# Side-chain choices in an antibody against a ribbon-helix-helix protein

The target is a bacterial ribbon-helix-helix domain-containing protein: MRKRSLTIAGHRTSIALEPPFWEALQSIADARKVSLPNLIAEIDETREDPNLSSAIRVFVLAWFRSAARA

The starting binder is an antibody Fv: VH: QVQLVQSGAEVKKPGASVKVSCKAFGYTFTKYIIHWVRQAPGQGLEWVGWILPKSGKAGYAQKFQGRVTMTRDTSISTAYMELSRLRSDDTAVYYCARSDSRSPVGYFDVWGQGTMVTVSS VL: DIQMTQSPSSVSASVGDRVTIACRASQDIISYLNWYQQRPGKAPQLLIYAADNLQSGVPSRFSGSGSGTDFTLTINSLQPEDFATYYCQQGLAEPLTFGGGTKLEIK

This is the structural model for those sequences.
């Protein structure tokens, strides 16, 4: 588990994710041509899960599931 | 019934500003991203940007950076797009549309009816 | 920016025909390709998202296929209400971009 502090939508937020999820999340941000903080702000905005780290993992899973269908 | 209802047509002179509204019905406004897309007469579709209704954070296509501002009022489930320093080539129908933020694919499942903005000298 | 090229720009067909419309992305967009129908004077409506997922309420005569850079929309057994303009749109990267459109006209 790796903890990082980021400024998300103007607020300092601490996020803990396993290193493979940090790498995957950065890869998605690069593919989408958006900053990592902005990608996380998008996920945070509309998450149904009260835990941001969990919402991020689910988002990462959904993205790679869509890619695998190709 | 889920729908987006936009403000009426606008006629503006070059150099003016226009503010278009987009009111959401039938769903939780803060659960979806609002995008703005325009279409010049007889032309294709051009993405302008998005707003996150809960936080109010917005992102704009480079072409519009510095001239567009997107805002919202969550108490009335309404998004706004303001475009300043209007030119004749800003004449278009402006659509609001929503996307499901839970999906990694950016698709627009509900569209407003469009607002015609005419810029003429 | 990811450029989306549609072909043909227009097609003339009869009721009952099968029509295919192509969309090409300037770079790999995985399967993040969406299709919209726009009837004259109306807003676009989503038909297909993520290459091959039919939107709720869209007739089964519409289908999508493709991945990477090359995508196809197919309309089987064309109906009178299908005469419209069709747009592809990549949903992967900002700025989100649309193809130039394909106008489907009655023969």
């Amino acid at each position: 588990m790796r903890k990082r502090s980021l400024t998300i939508a103007g607020h300092r937020t601490s996020i803990a994710l396993e290193p493979p999820f940090w790498e995957a999340l950065q890869s998605i941000a690069d593919a989408r041509k958006v900053s990592l903080p902005n990608l996380i702000a998008e996920i945070d905005e509309t998450r149904e899960d009260p835990n941001l780290s969990s919402a991020i993992r689910v988002f990462v899973l959904a993205w790679f599931r869509s890619a695998a269908r190709a | 019934q889920v729908q987006l209802v936009q403000s009426g047509a606008e006629v503006k002179k070059p150099g003016a500003s226009v503010k278009v509204s987009c009111k959401a019905f039938g769903y939780t406004f803060t659960k979806y991203i609002i995008h703005w897309v325009r279409q010049a007469p007889g032309q294709g579709l051009e993405w302008v940007g998005w707003i996150l209704p809960k936080s109010g954070k917005a992102g704009y296509a480079q072409k519009f950076q510095g001239r567009v501002t997107m805002t919202r009022d969550t108490s009335i489930s309404t998004a706004y797009m303001e475009l300043s320093r209007l030119r004749s080539d800003d004449t278009a129908v402006y659509y609001c549309a929503r996307s499901d933020s839970r999906s990694p694919v950016g698709y627009f499942d509900v569209w407003g009816q469009g607002t015609m903005v005419t810029v003429s000298s | 920016d990811i450029q989306m090229t549609q072909s043909p720009s227009s097609v003339s067909a009869s009721v009952g025909d099968r029509v295919t419309i192509a969309c090409r992305a300037s770079q790999d967009i995985i399967s993040y390709l969406n299709w919209y129908q726009q009837r004259p004077g109306k807003a676009p409506q989503l038909l297909i998202y993520a290459a091959d997922n039919l939107q709720s309420g869209v007739p089964s005569r519409f289908s999508g296929s493709g991945s990477g850079t090359d995508f196809t929309l197919t309309i089987n057994s064309l109906q009178p209400e299908d005469f419209a303009t069709y747009y592809c749109q990549q949903g992967l990267a900002e700025p989100l971009t649309f193809g130039g459109g394909t106008k489907l006209e009655i023969k």

The site mixes charged and nonpolar surfaces. In the starting design, VH faces an acidic stretch of the target, with Glu42, Glu45 and Thr46 on a helix and Glu48 in the following loop. VL meets target Arg32, Lys33 and Val34, along with a helical patch around Trp63.

All structures and changes in binding described here come from computation, not experiment. Residues are numbered sequentially along each chain, without an antibody numbering scheme. Each variant is made from the best design so far, the incumbent, and compared with it.

## VL N53D

Replacing VL Asn53 with aspartate in CDR-L2 leaves predicted affinity about the same. The asparagine only grazes target Arg69, whereas the aspartate forms a salt bridge with it. The attraction may be offset by the cost of stripping water from both charges and restraining a flexible arginine. The starting design remains the incumbent.

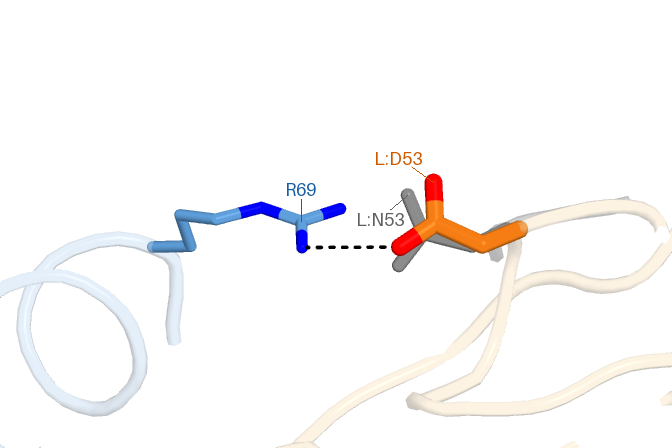
VL N53D beside target Arg69, with the old side chain in gray, the new one in orange and the target residue in blue. These views use one predicted model apiece and draw its polar contacts as dashes; some don't hold up in repeat predictions, and the text doesn't count them.

## VH K57L

Changing VH Lys57 to leucine in CDR-H2 is predicted to strengthen binding. The lysine hydrogen-bonds to target Asn38 and lies against it. Leucine gives up those contacts and rests on target Ala9 instead. A nonpolar side chain is cheaper to remove from water than a charged one, which may make this exchange worth the lost hydrogen bond. K57L is carried forward.

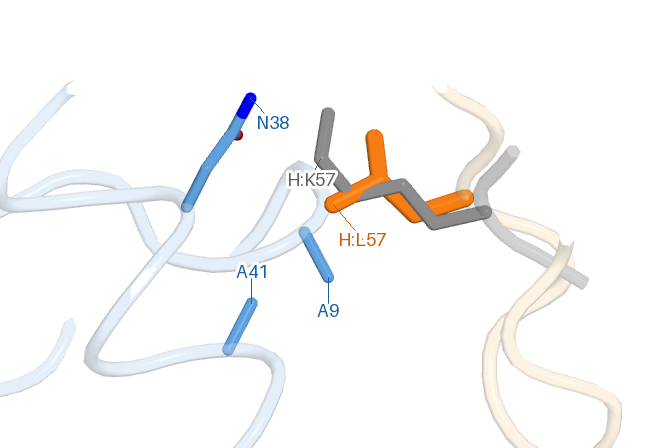
VH K57L with target Ala9, Asn38 and Ala41.

## VL N53D with VH Leu57

VL N53D, now made on the incumbent carrying K57L, ranks level with it. Here VL Asn53 has no lasting contact with the target, and the aspartate again pairs with target Arg69. Complementary charges evidently need not bring a net gain, and the mutation is not kept.

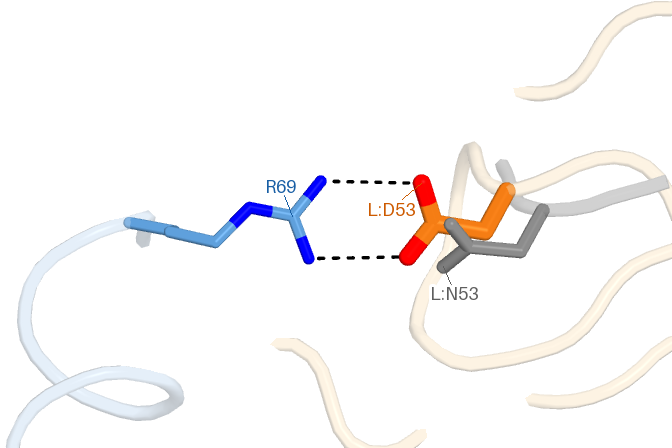
VL N53D and target Arg69.

## VL E94D

Shortening VL Glu94 to aspartate in CDR-L3 is predicted to weaken binding. Both residues make a backbone-to-backbone hydrogen bond with target Arg32, but only glutamate packs against target Val34. Because the charge is unchanged, the likely difference is reach: glutamate's extra methylene can serve as a nonpolar contact surface. The contact between VH Leu57 and target Ala9 also disappears and may contribute. VL Glu94 stays.

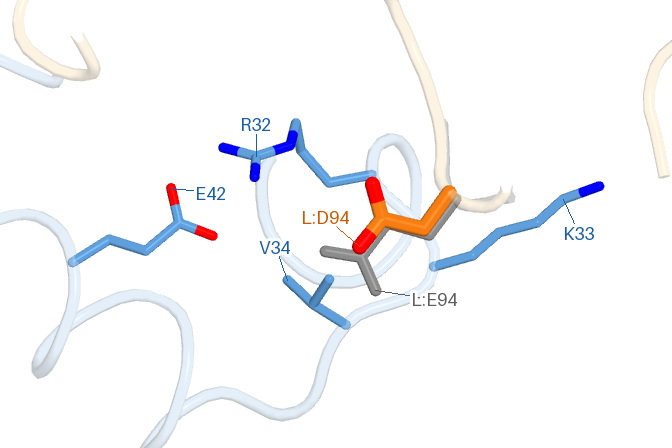
VL E94D with target Arg32, Lys33, Val34 and Glu42.

## VL E94S

With serine in place of VL Glu94, predicted affinity falls. The backbone bond to target Arg32 survives, while the packing against target Val34 is lost, as is that of VH Leu57 against target Ala9. A charged and a neutral short side chain thus behave alike, which points to length as the useful property. The incumbent is unchanged.

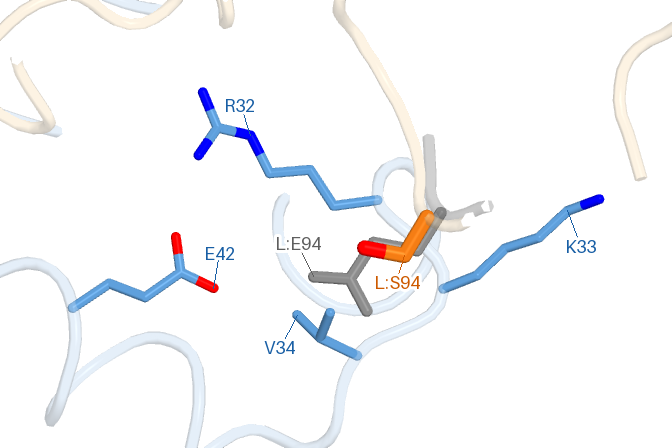
VL E94S with target Arg32, Lys33, Val34 and Glu42.

## VH I33Y

The variant with tyrosine for VH Ile33, in CDR-H1, ranks far lower. Isoleucine packs against target Glu42, and tyrosine replaces that contact with a hydrogen bond.

The effects spread across the interface. VH Trp50 now leans on target Glu42, and VL Glu94 gains a salt bridge with target Arg32. Meanwhile, VH Leu52 and Leu57 lose their respective contacts with target Ala41 and Ala9, and VH Ser101 loses its hydrogen bond to target Thr46. The large ring probably forces a poorer overall fit, for which the new contacts do not compensate. The mutation is dropped.

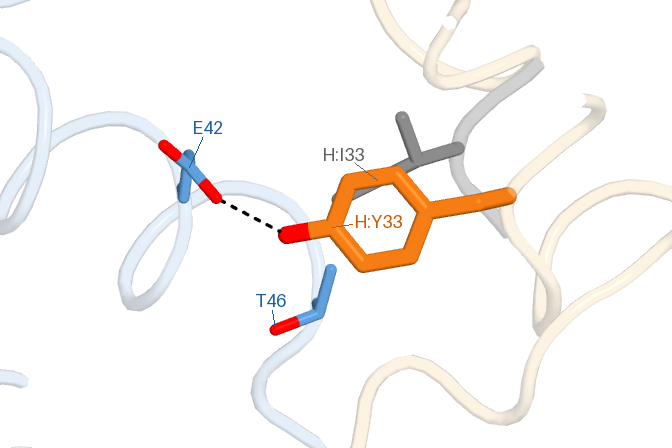
VH I33Y with target Glu42 and Thr46.

## VH P53K

Exchanging VH Pro53 for lysine in CDR-H2 makes the antibody less likely to bind, by the model. Proline hardly meets target Glu45, whereas the lysine's backbone hydrogen-bonds to it. Neighbouring VH Lys54 also gains a bond to the backbone of that glutamate, but VH Leu57 leaves target Ala9. Proline restricts backbone motion, so its value may lie in holding the loop in shape. It is retained.

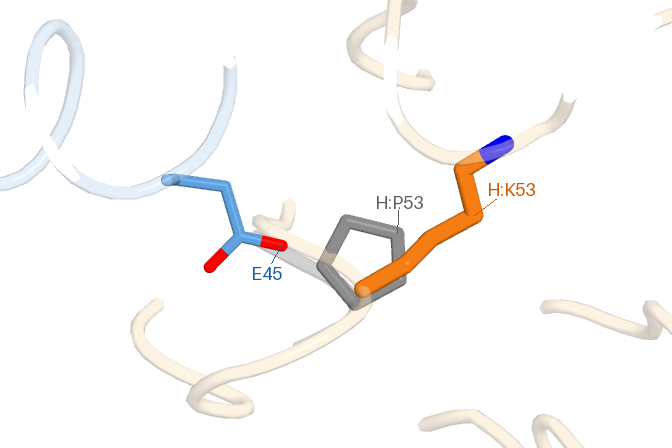
VH P53K beside target Glu45.

## VL S31D

Mutating VL Ser31 to aspartate in CDR-L1 is predicted to diminish binding. Serine just brushes target Ala70, while aspartate presses against it, and VH Leu57 again loses target Ala9. Placing a carboxylate against a nonpolar residue could carry a desolvation cost, though the contacts do not settle the cause. The incumbent stands.

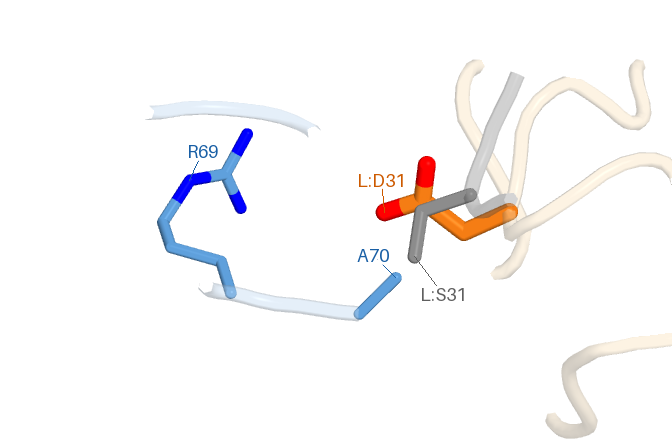
VL S31D with target Arg69 and Ala70.

## VH L52R

When VH Leu52 in CDR-H2 becomes arginine, predicted affinity falls sharply. Leucine lies across target Ala41, Glu42 and Glu45. The arginine variant cannot be placed reliably on the target, so its contacts are unknown. Although two glutamates might seem to invite a positive charge, their carbon stems and the alanine probably form a surface suited to a compact aliphatic group. Leucine stays.

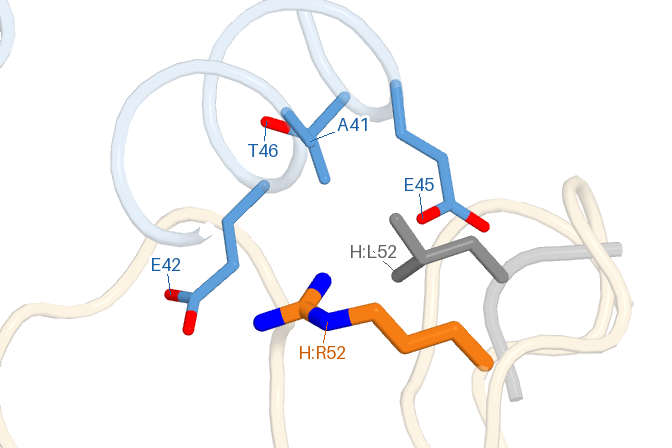
VH L52R with target Ala41, Glu42, Glu45 and Thr46.

## VH L52F

Phenylalanine in place of VH Leu52 is predicted to weaken binding greatly. Again there is no trustworthy arrangement of the complex to compare with leucine's fit on target Ala41, Glu42 and Glu45. Hydrophobicity alone appears insufficient, and size and shape probably matter, since both replacements are larger than leucine. The variant is set aside.

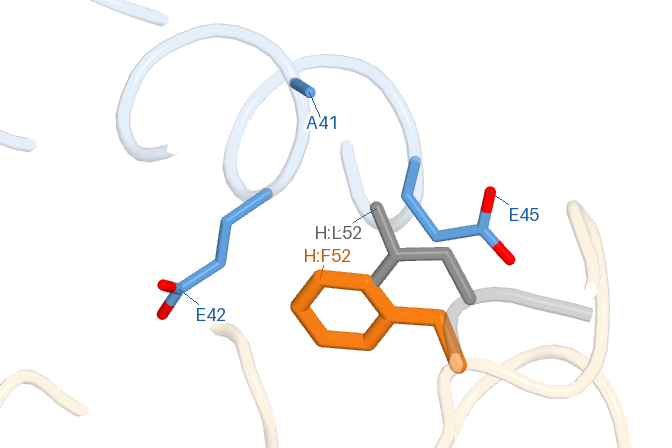
VH L52F with target Ala41, Glu42 and Glu45.

## VH G106I

Substituting isoleucine for VH Gly106 in CDR-H3 is predicted to boost binding greatly. Glycine has no persistent contact with the target, while isoleucine packs against target Arg32. Arginine offers a run of methylenes beneath its charged tip, and the new side chain plausibly fills empty space beside it. Replacing flexible glycine with a beta-branched residue may also steady the loop. G106I joins K57L in the incumbent.

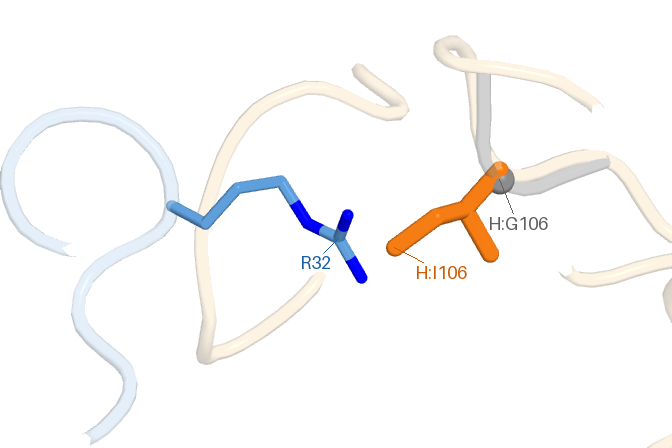
VH G106I beside target Arg32.

## VH Y32S

Trimming VH Tyr32 to serine in CDR-H1 has little effect on predicted affinity. Either side chain only skims target Thr46. Elsewhere, VH Ser101 loses a hydrogen bond to the backbone of target Glu42, and VL Glu94 no longer sits close to that residue's like charge. The lost bond and the relieved repulsion may cancel, or both may be minor. The mutation is not adopted.

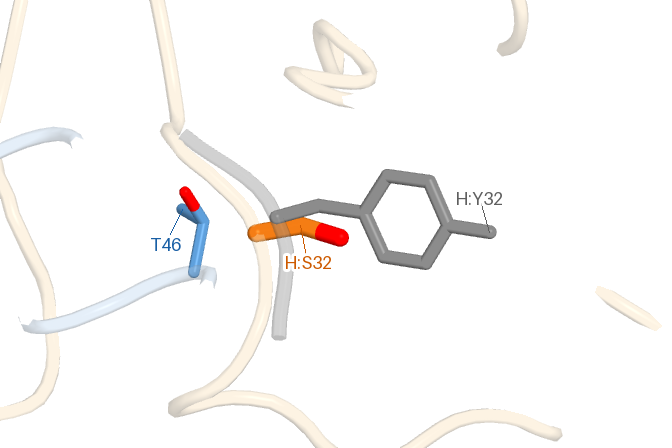
VH Y32S beside target Thr46.

## VH W50Y

The variant with tyrosine for VH Trp50, in CDR-H2, ranks about the same as the incumbent. Tryptophan makes glancing contact with target Asn38 and Glu42, and tyrosine with Glu42 alone. VH Lys54 gains a hydrogen bond to the backbone of target Glu45, and VL Asp52 gains a salt bridge with target Arg69. In exchange, VH Ile33 and Leu57 lose their packing against target Glu42 and Ala9. Losing the Ala9 contact therefore does not always mean a lower rank. VH Trp50 is kept.

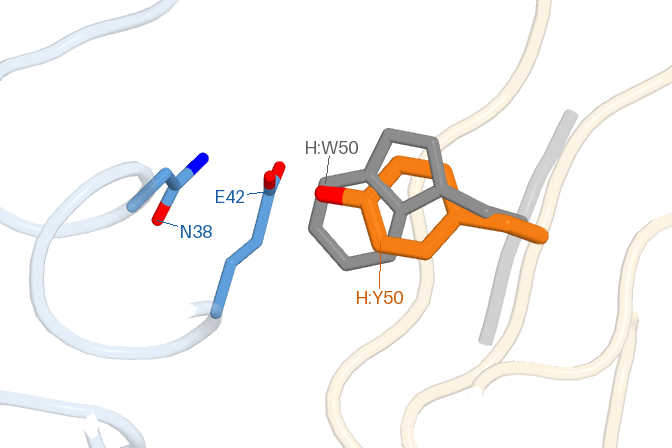
VH W50Y with target Asn38 and Glu42.

## VL Y32F

When VL Tyr32 in CDR-L1 becomes phenylalanine, predicted affinity rises. Both rings lie against target Trp63 and Ser66. Removing the hydroxyl sacrifices a hydrogen bond to the backbone of target Trp63, while VH Pro104 gains packing against target Ser66. The hydroxyl may have cost more to bury than its bond repaid, or it may have kept CDR-H3 from settling closer. VL Y32F is carried forward with VH K57L and G106I.

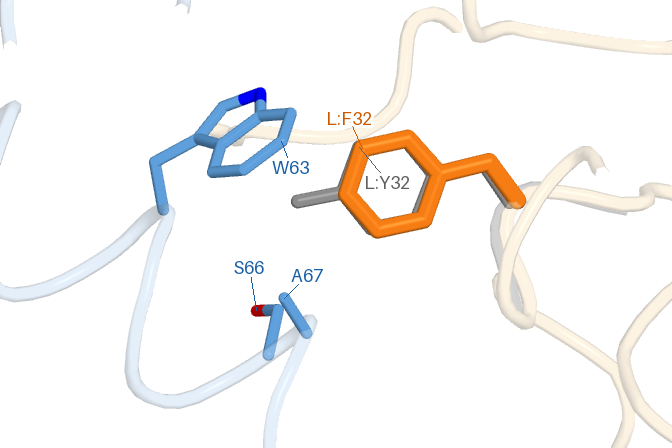
VL Y32F with target Trp63, Ser66 and Ala67.

## VH T30K

Replacing VH Thr30 with lysine in CDR-H1 leaves the antibody about as likely to bind, by the model. Both residues have only marginal contact with target Glu45 and Thr46. No salt bridge forms, suggesting that a positive charge merely near the acidic stretch adds little. The incumbent is unchanged.

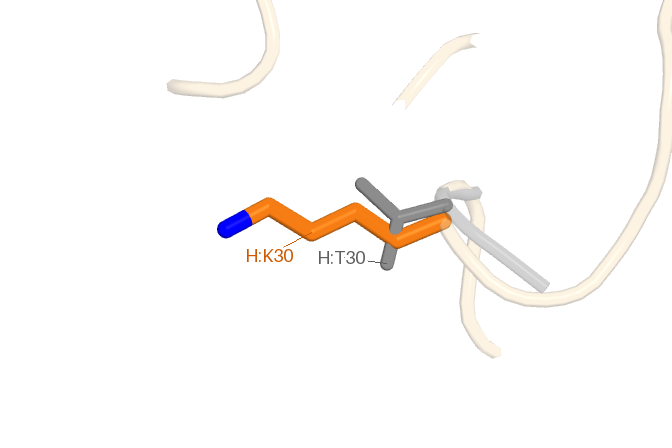
VH T30K, with no target residue near enough to be drawn.

## VL N53D with VH Leu57, VH Ile106 and VL Phe32

VL N53D, made on the current incumbent, produces no appreciable change in predicted binding. An asparagine without a stable partner again gives way to a salt bridge with target Arg69. The same result in three backgrounds supports the inference that this ion pair roughly breaks even. VL Asn53 stays.

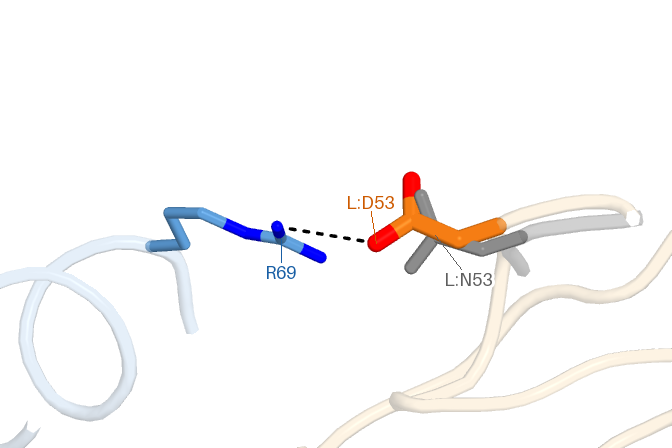
VL N53D next to target Arg69.

## VH I33W

Putting tryptophan at VH Ile33 is predicted to diminish binding severely. Like isoleucine, it packs against target Glu42, but VH Ser101 loses its packing against target Glu42 and Thr46. VH Lys31 also trades a hydrogen bond to the backbone of target Arg47 for a salt bridge with target Glu48. As with tyrosine, a bulky ring seems to reach the target at its neighbours' expense. The mutation is discarded.

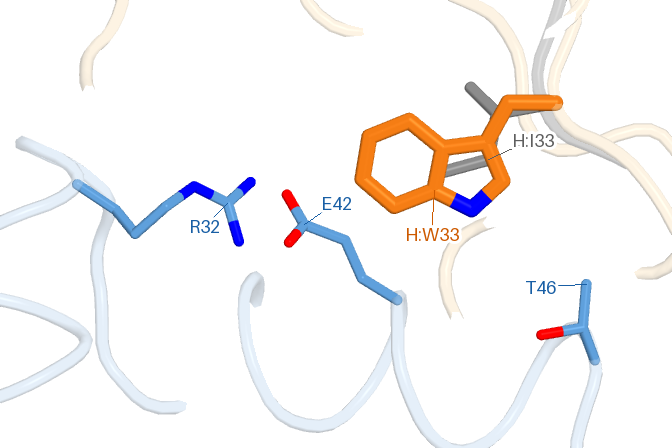
VH I33W with target Arg32, Glu42 and Thr46.

## The design with VH K57L, VH G106I and VL Y32F

The best design overall carries these three mutations. It ranks far higher than the start, and its interface is predicted with confidence.

Its sequence is: VH: QVQLVQSGAEVKKPGASVKVSCKAFGYTFTKYIIHWVRQAPGQGLEWVGWILPKSGLAGYAQKFQGRVTMTRDTSISTAYMELSRLRSDDTAVYYCARSDSRSPVIYFDVWGQGTMVTVSS VL: DIQMTQSPSSVSASVGDRVTIACRASQDIISFLNWYQQRPGKAPQLLIYAADNLQSGVPSRFSGSGSGTDFTLTINSLQPEDFATYYCQQGLAEPLTFGGGTKLEIK

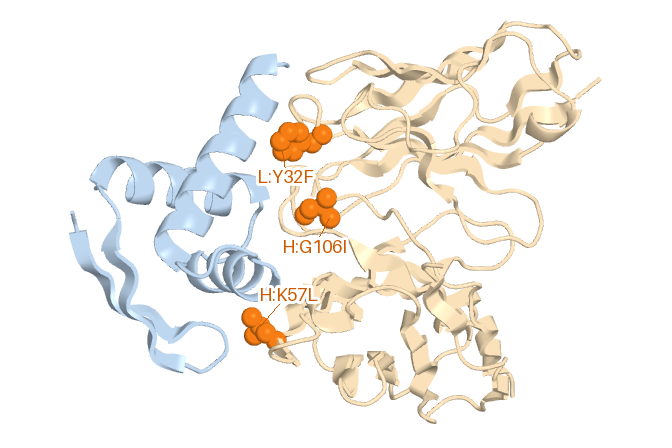
The whole final complex, with the target in pale blue, the binder in pale orange and the side chains that differ from the start as orange spheres.

## What this target wants from a binder

Along the target's acidic helix, the predictions favor medium-sized aliphatic side chains: VH Ile33 against Glu42, and VH Leu52 across Ala41, Glu42 and Glu45. Nearby, leucine is preferred to lysine at VH position 57, where it meets target Ala9.

Polar contacts surround this core in the model. VH Lys54 and Ser55 hydrogen-bond to target Glu45, VH Ser101 to target Glu42 and Thr46, and VH Lys31 to target Arg47, while VH Arg102 pairs with target Glu48. These binder positions are not varied here, so their individual importance is untested.

Around target Arg32 and Val34, the predictions favor isoleucine over glycine at VH position 106. They also favor the reach of glutamate at VL position 94, despite the like charge of nearby target Glu42. The target's Trp63 patch is covered by nonpolar VL Ile30, VL Phe32 and VH Pro104, with phenylalanine preferred to tyrosine.

The predictions argue most strongly against large aromatics at VH position 33 and against arginine or phenylalanine at VH position 52. They also disfavor shortening VL Glu94, replacing VH Pro53 with lysine, and putting aspartate at VL position 31. An extra hydrogen bond or salt bridge is a poor guide by itself: every retained mutation makes its position more hydrophobic, and two give up a hydrogen bond while predicted affinity rises.